User: A phenylalanine on a strand of my target lies between hydrophobic helix residues and an acidic loop. The target is a polysaccharide biosynthesis domain-containing protein from Basidiomycota.

Target sequence: MDLPSDPIPKGFDAANAPNLPEIEKQFAVKCIEQAETYWNLLGAIEPKSMKLTKYDDTLMEEFKEHFPDLYENKDNRLQKLDENEIKSPASKEIWRKYIAKFEKLVVDYNFGTLIRSNSTEDYTESNTIFITRIQFYAIEICRNRLGLNDNAHLLAKKEWEEKKAKKASK

Starting minibinder: GLEEQIKEARKELKKALKKLKKTLKEFKKVTKKNPKKKFLQILYKIILREYKKWKKDLNTISLKELQDNIALSRALIRFLQGLIEYIGN

In silico complex, binder last:
Amino acid sequence: MDLPSDPIPKGFDAANAPNLPEIEKQFAVKCIEQAETYWNLLGAIEPKSMKLTKYDDTLMEEFKEHFPDLYENKDNRLQKLDENEIKSPASKEIWRKYIAKFEKLVVDYNFGTLIRSNSTEDYTESNTIFITRIQFYAIEICRNRLGLNDNAHLLAKKEWEEKKAKKASK
Amino acid sequence: GLEEQIKEARKELKKALKKLKKTLKEFKKVTKKNPKKKFLQILYKIILREYKKWKKDLNTISLKELQDNIALSRALIRFLQGLIEYIGN
């Protein structure tokens, strides 16, 4: 099961941003749509059963190699992300090497997207980070396999059931 | 020299931040017209927070950081303009 994507040059890569402004503006709308879609998928599918790309296993093998502490959720750092650590110069260099391995495999690999900082909670102003699509896949696949999204699954499922009940009662 | 490169980068970042602030004000109007679209509210708050941090740190960060923030500010301007154009009316 893949998140929606279009063939596009580069997304939110400020250093190499393309000079095709109309295409870049359409990416912003896609960013919101993808976050909405993912939250709905978390409610509809058991996280441990979710596949995000056809390269999920490869993404995890490389994630373990490049970020072993995150992969193992050491000190709860995968469950609750530290935005300053992820965006630190040292981490950016490791992420750049990781992302480069998938730039020919994953469509829109460097496209900006939204991730929840704390995996047990919904998207909120204080619980949302702007990252690349590859970082999103690495973190969310790992979170799903470790069960770190199980509470989010329950929250998203309950929200969907409440919306369904409201439609039935109007 | 390096000092002159830093002075020029600070000038460029100030210019980019002014435009980002103006674009954020226009985007705020979109968020007010769409109060139930939570991701618009989230994005506004996140980008405003980055703007304030970059403005605060303008005179204390390295040349590389200045150059990064210039590029990121310009990318965020285009990103917000997309949301204004395709969602706002």

How do they meet?

Expert: All structures and outcomes here are predictions, with no experimental measurements behind them. The binder's L43 on helix 2 and F79 on helix 3 both touch that phenylalanine, target F130. Helix 2 also follows the target's D122 to E125 loop, while helix 3 lies against target A28, V29 and I32. Each trial edits the best design so far and is compared with it.

User: Does the binder gain or lose affinity with P35->K?

Expert: It loses predicted affinity. This loop proline has no stable target contact, and the variant cannot be placed reliably, so contacts don't explain the loss.

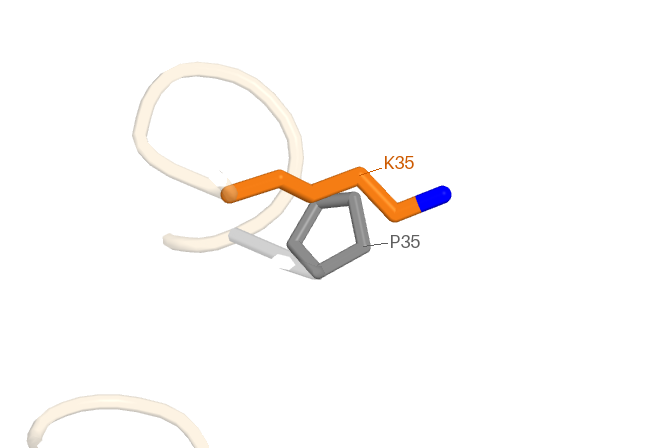
P35->K, with the old side chain gray and the new orange; target residues, blue in close-ups, are too distant to appear. The close-ups each come from a single predicted structure, whose polar contacts are dashed; the text counts only contacts that most of the models share.

User: Does L83->V make the binder stickier?

Expert: No, it is predicted to be less sticky. L83 on helix 3 rests against target A28 and I32. The variant's placement is uncertain, but valine may be too short to reach them.

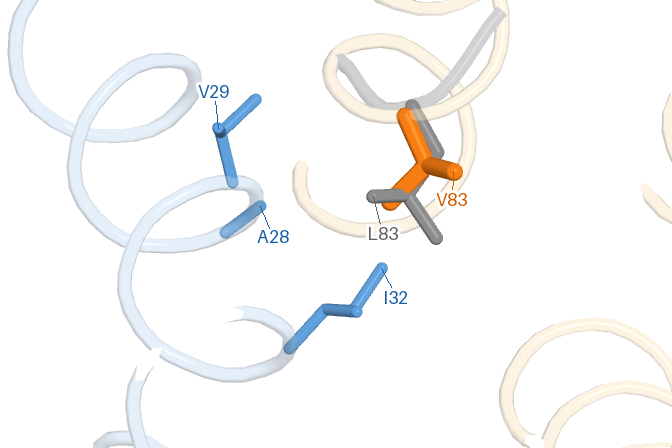
L83->V beside target A28, V29 and I32.

User: Would F79->L hurt binding?

Expert: Yes, it's predicted to hurt. F79 sits among target A28, C31 and F130. No reliable binding arrangement emerges for leucine, which may fill that space less well.

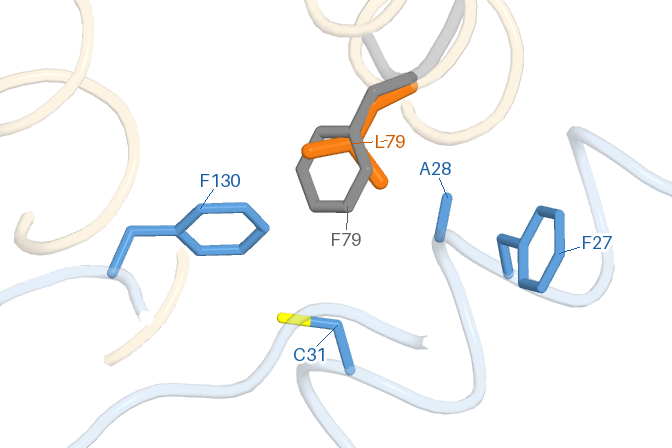
F79->L with target F27, A28, C31 and F130.

User: How does K38->Y/L43->Y change binding?

Expert: It sharply erodes predicted binding. On helix 2, K38 forms a salt bridge with target D122, and L43 touches target I32, L114 and F130. The variant has no dependable pose, and neither edit can be blamed alone.

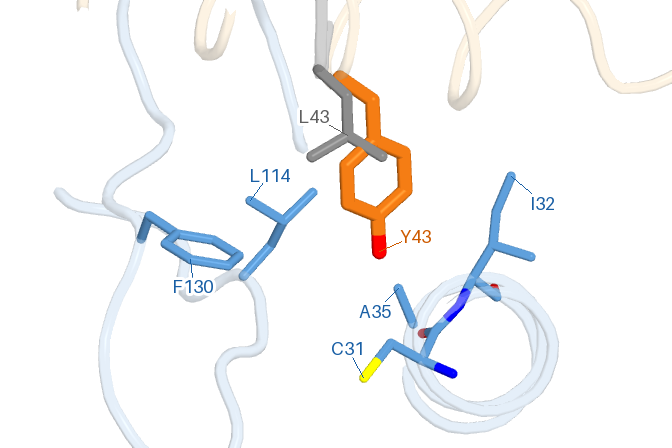
L43->Y with target C31, I32, A35, L114 and F130.

User: Might L40->F bind more poorly?

Expert: No, similar binding is expected. On helix 2, leucine grazes target I32 and phenylalanine meets it fully. However, the binder shifts and its Y86 loses a hydrogen bond to target E22, possibly cancelling the gain. L40 stays.

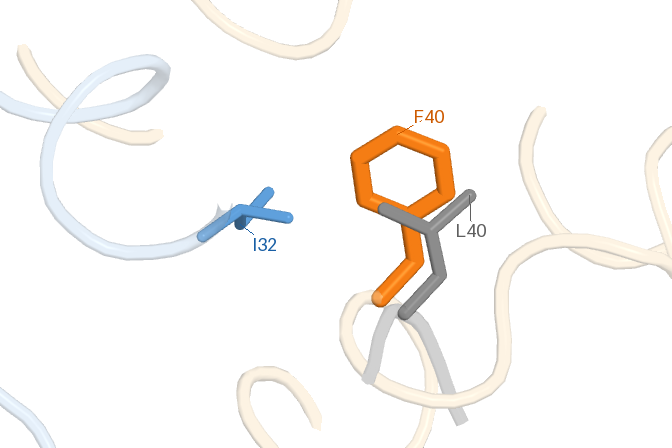
L40->F beside target I32.

User: Give me a call on I42->Y: keep, cut, or indifferent?

Expert: Cut; predicted binding worsens greatly. I42 on helix 2 fits against target Y123, T124, E125 and T128. Tyrosine may be too bulky there, though no trustworthy pose shows this.

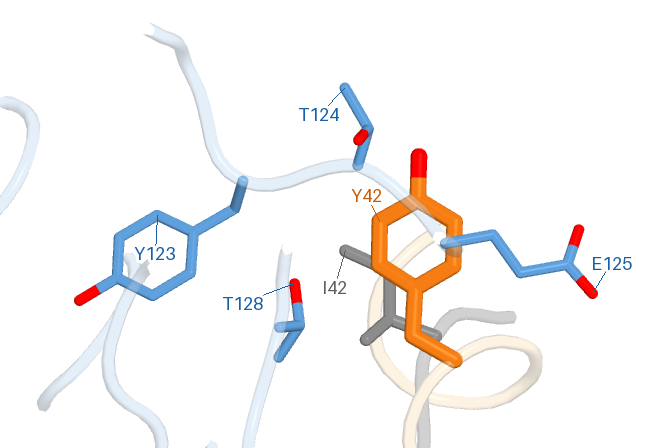
I42->Y with target Y123, T124, E125 and T128.

User: Does F39->W/Q81->A gain or lose affinity?

Expert: Neither; predicted affinity is conserved. On helix 2, tryptophan covers target I32, A35, E36, L114 and Y123, as phenylalanine does. On helix 3, alanine gives up only a glancing contact with target K25. Contacts elsewhere come and go, and the start remains the best design so far.

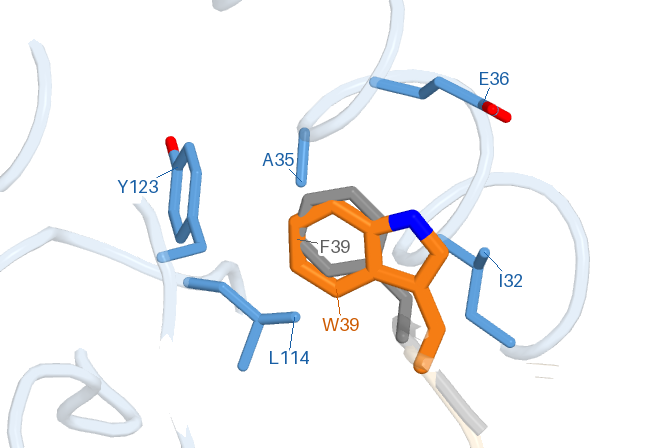
F39->W with target I32, A35, E36, L114 and Y123.

User: Does A75->Y make the binder stickier?

Expert: Yes, far stickier in the prediction. The helix 3 alanine makes no lasting contact, whereas tyrosine lies against target F130 and hydrogen-bonds to the backbone of target G112. Its ring probably fills vacant space while its hydroxyl anchors it. This becomes the best design so far.

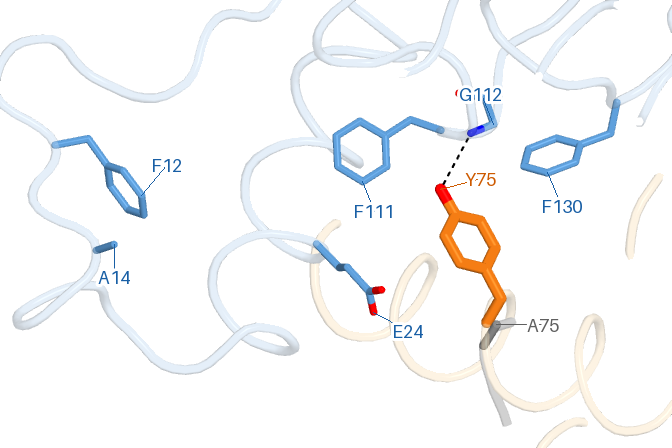
A75->Y with target residues including F111, G112 and F130.

User: Would Y86->M hurt?

Expert: No, no real effect is predicted. In this design Y86 on helix 3 leans on target V29. Methionine keeps that contact and reaches target K25, suggesting the ring is dispensable. With no gain, Y86 stays.

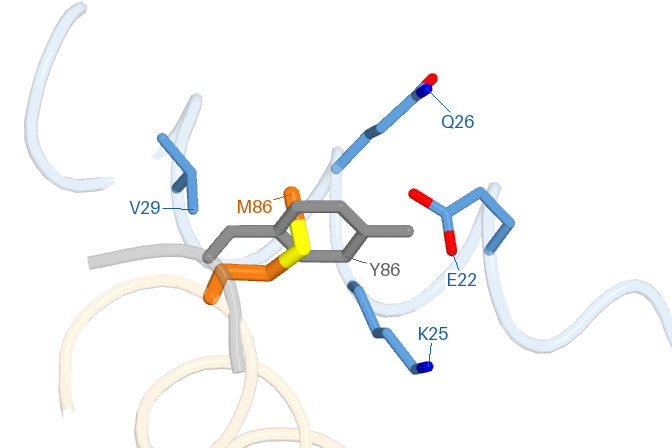
Y86->M with target E22, K25, Q26 and V29.

User: Briefly, what does L43->D/L83->M do to binding?

Expert: It severely erodes predicted binding. L43 touches target F130, and L83 touches target A28, V29 and I32. Burying aspartate's charge beside an aromatic ring is probably costly, but the variant's pose is unresolved and the edits' effects can't be separated.

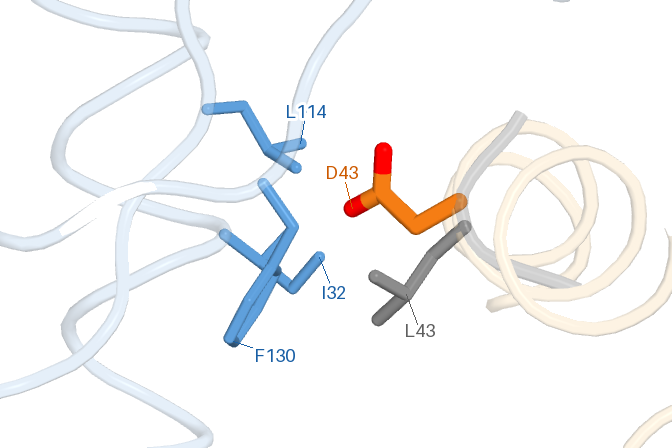
L43->D laid onto the earlier design's pose, with target I32, L114 and F130.

User: Might F79->M be expected to bind more poorly?

Expert: No, modelled binding is similar. The pose shifts, with methionine holding target A28 and F130 but losing C31. Its flexible chain may fit better than branched leucine, although the leucine variant also lacks Y75. F79 stays.

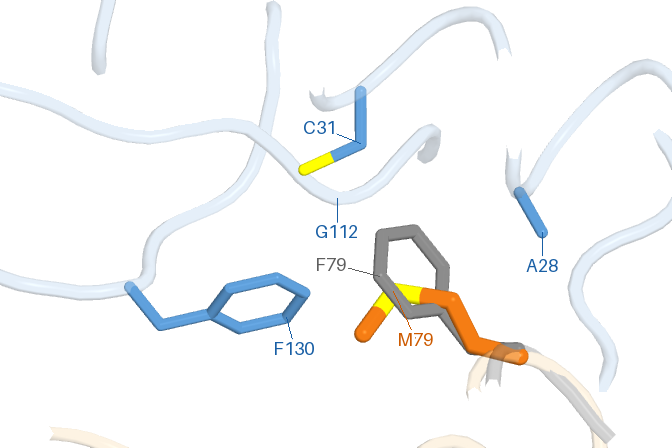
F79->M with target A28, C31, G112 and F130.

User: Keep, cut, or indifferent on F39->I/K53->L?

Expert: Indifferent; predicted binding is flat. Isoleucine retains target E36, L114 and Y123 but lets go of I32 and A35, perhaps offset by a new salt bridge from binder K37 to target E36. K53 on helix 2 only brushes target N84, and leucine finds no steady partner. Neither edit carries forward.

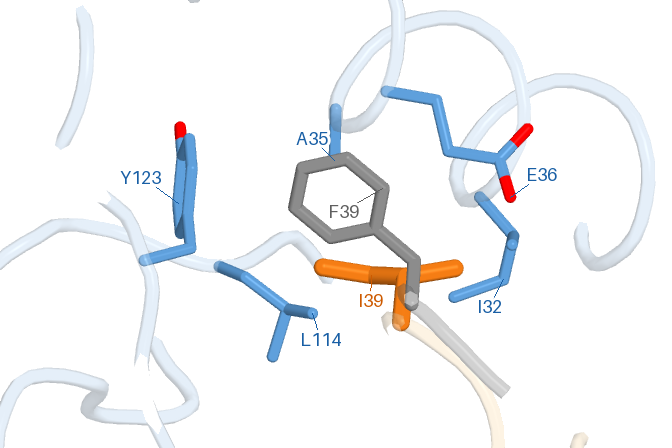
F39->I with target I32, A35, E36, L114 and Y123.

User: Does L76->R gain or lose affinity?

Expert: It gains predicted affinity. Like leucine, this helix 3 arginine rests on target F130, despite the nearby positive charge of target K87. Binder I46 and I47 now also meet that ring, so the benefit may come from closer packing around it. R76 joins Y75 in the best design so far.

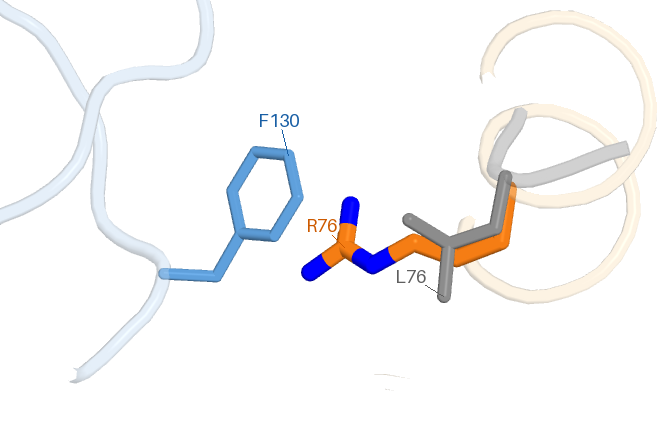
L76->R beside target F130.

User: Is the binder stickier with F79->V?

Expert: No, it is predicted to be far less sticky. Valine only skims target A28 and F130 and misses C31, while binder I46 also leaves target F130. A short, branched side chain apparently leaves a gap here.

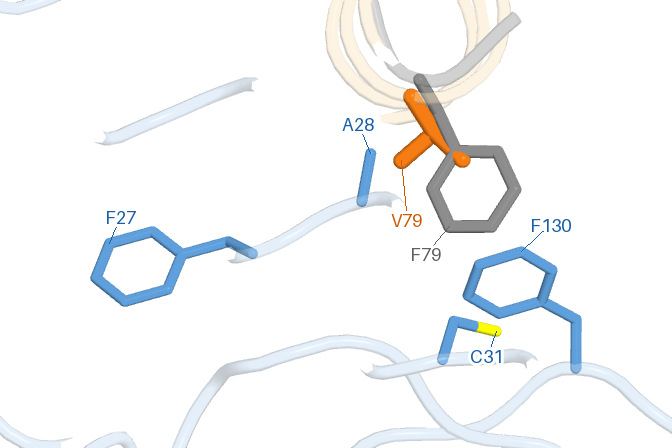
F79->V with target F27, A28, C31 and F130.

User: Would Y86->Q hurt how it sticks?

Expert: No, little effect is expected. Glutamine keeps target K25 and V29 but drops the contact with target Q26 and the hydrogen bond to target E22, which therefore seem to add little. Y86 stays.

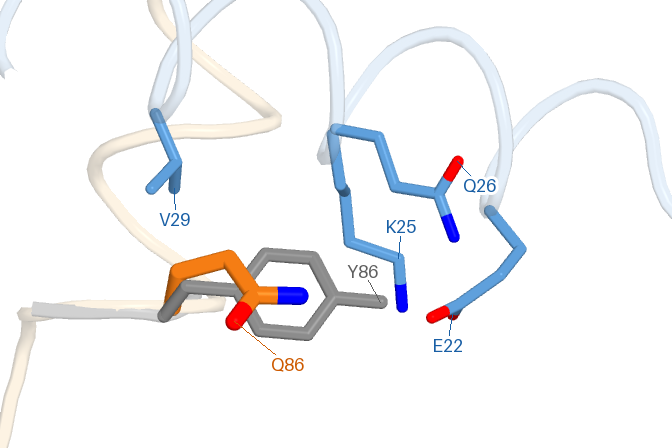
Y86->Q with target E22, K25, Q26 and V29.

User: How does F39->K change binding?

Expert: It greatly erodes predicted binding. Lysine gains a salt bridge with target E36 but loses target A35, L114 and Y123, and binder K38 loses its hold on target D122 and Y123. Since the tryptophan and isoleucine variants hold up, this spot seems to need hydrophobic bulk.

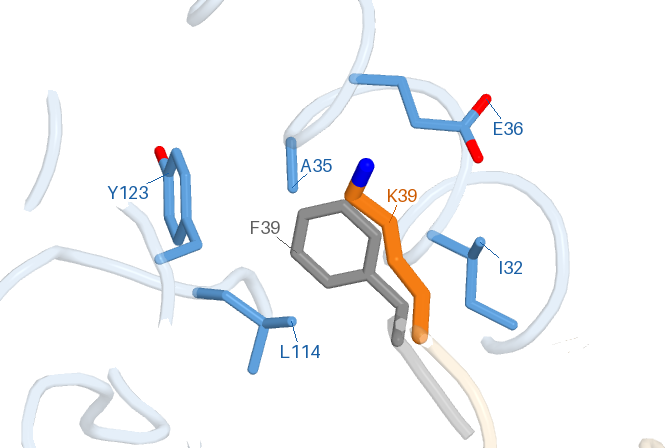
F39->K with target I32, A35, E36, L114 and Y123.

User: Might K64->R/L72->D bind more poorly?

Expert: No, better binding is expected. Both sit on helix 3. L72 has no regular partner, but aspartate forms a salt bridge with target K92, and binder D68 gains one with target R96. K64 grazes target E93, while arginine lands near the like-charged target R96. The bridges plausibly explain the gain, though neither edit is tested alone. Both enter the best design so far.

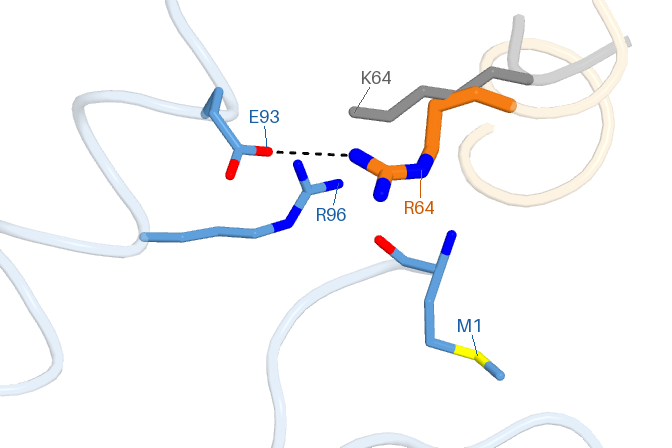
K64->R with target M1, E93 and R96.

User: Your call on Q41->R/K45->A: keep, cut, or indifferent?

Expert: Indifferent; computed binding is flat. On helix 2, arginine just reaches target E125, where glutamine has no stable contact. Alanine still touches that glutamate but loses lysine's salt bridge, which may be worth little. Neither edit is kept.

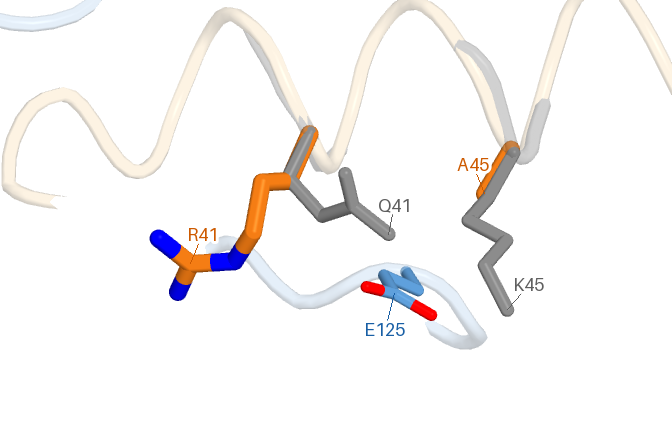
Q41->R/K45->A beside target E125.

User: Which design is best overall?

Expert: The one carrying K64->R/L72->D/A75->Y/L76->R, which is predicted to bind far better than the start.

Its sequence: GLEEQIKEARKELKKALKKLKKTLKEFKKVTKKNPKKKFLQILYKIILREYKKWKKDLNTISLRELQDNIADSRYRIRFLQGLIEYIGN

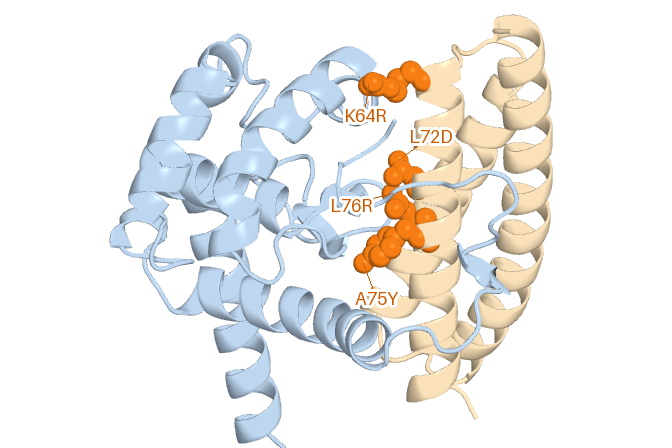
The final complex, with the target pale blue, the binder pale orange and side chains that differ from the start as orange spheres.

User: What does this target want from a binder?

Expert: The predictions favor surrounding target F130, here with binder L43, I46, I47, Y75, R76 and F79. Tyrosine at 75, which also bonds to the target backbone, gives the largest gain, and arginine beats leucine at 76. Position 79 suits phenylalanine or methionine. Nearby, they favor a sizeable hydrophobic residue at binder position 39, isoleucine at 42 and leucine at 83, along with the loop proline at 35.

At the edge, they favor binder D68 and D72 facing target R96 and K92, with the caveat that D72 comes together with R64. Binder positions 40 and 86 tolerate the substitutions tried.

Avoid smaller branched side chains at 79 or 83, tyrosine at 42 and lysine at 39, and be wary of tyrosine or aspartate at 43, seen only in paired edits. In these predictions, a salt bridge seems useful when it adds to hydrophobic packing, but a poor substitute for it.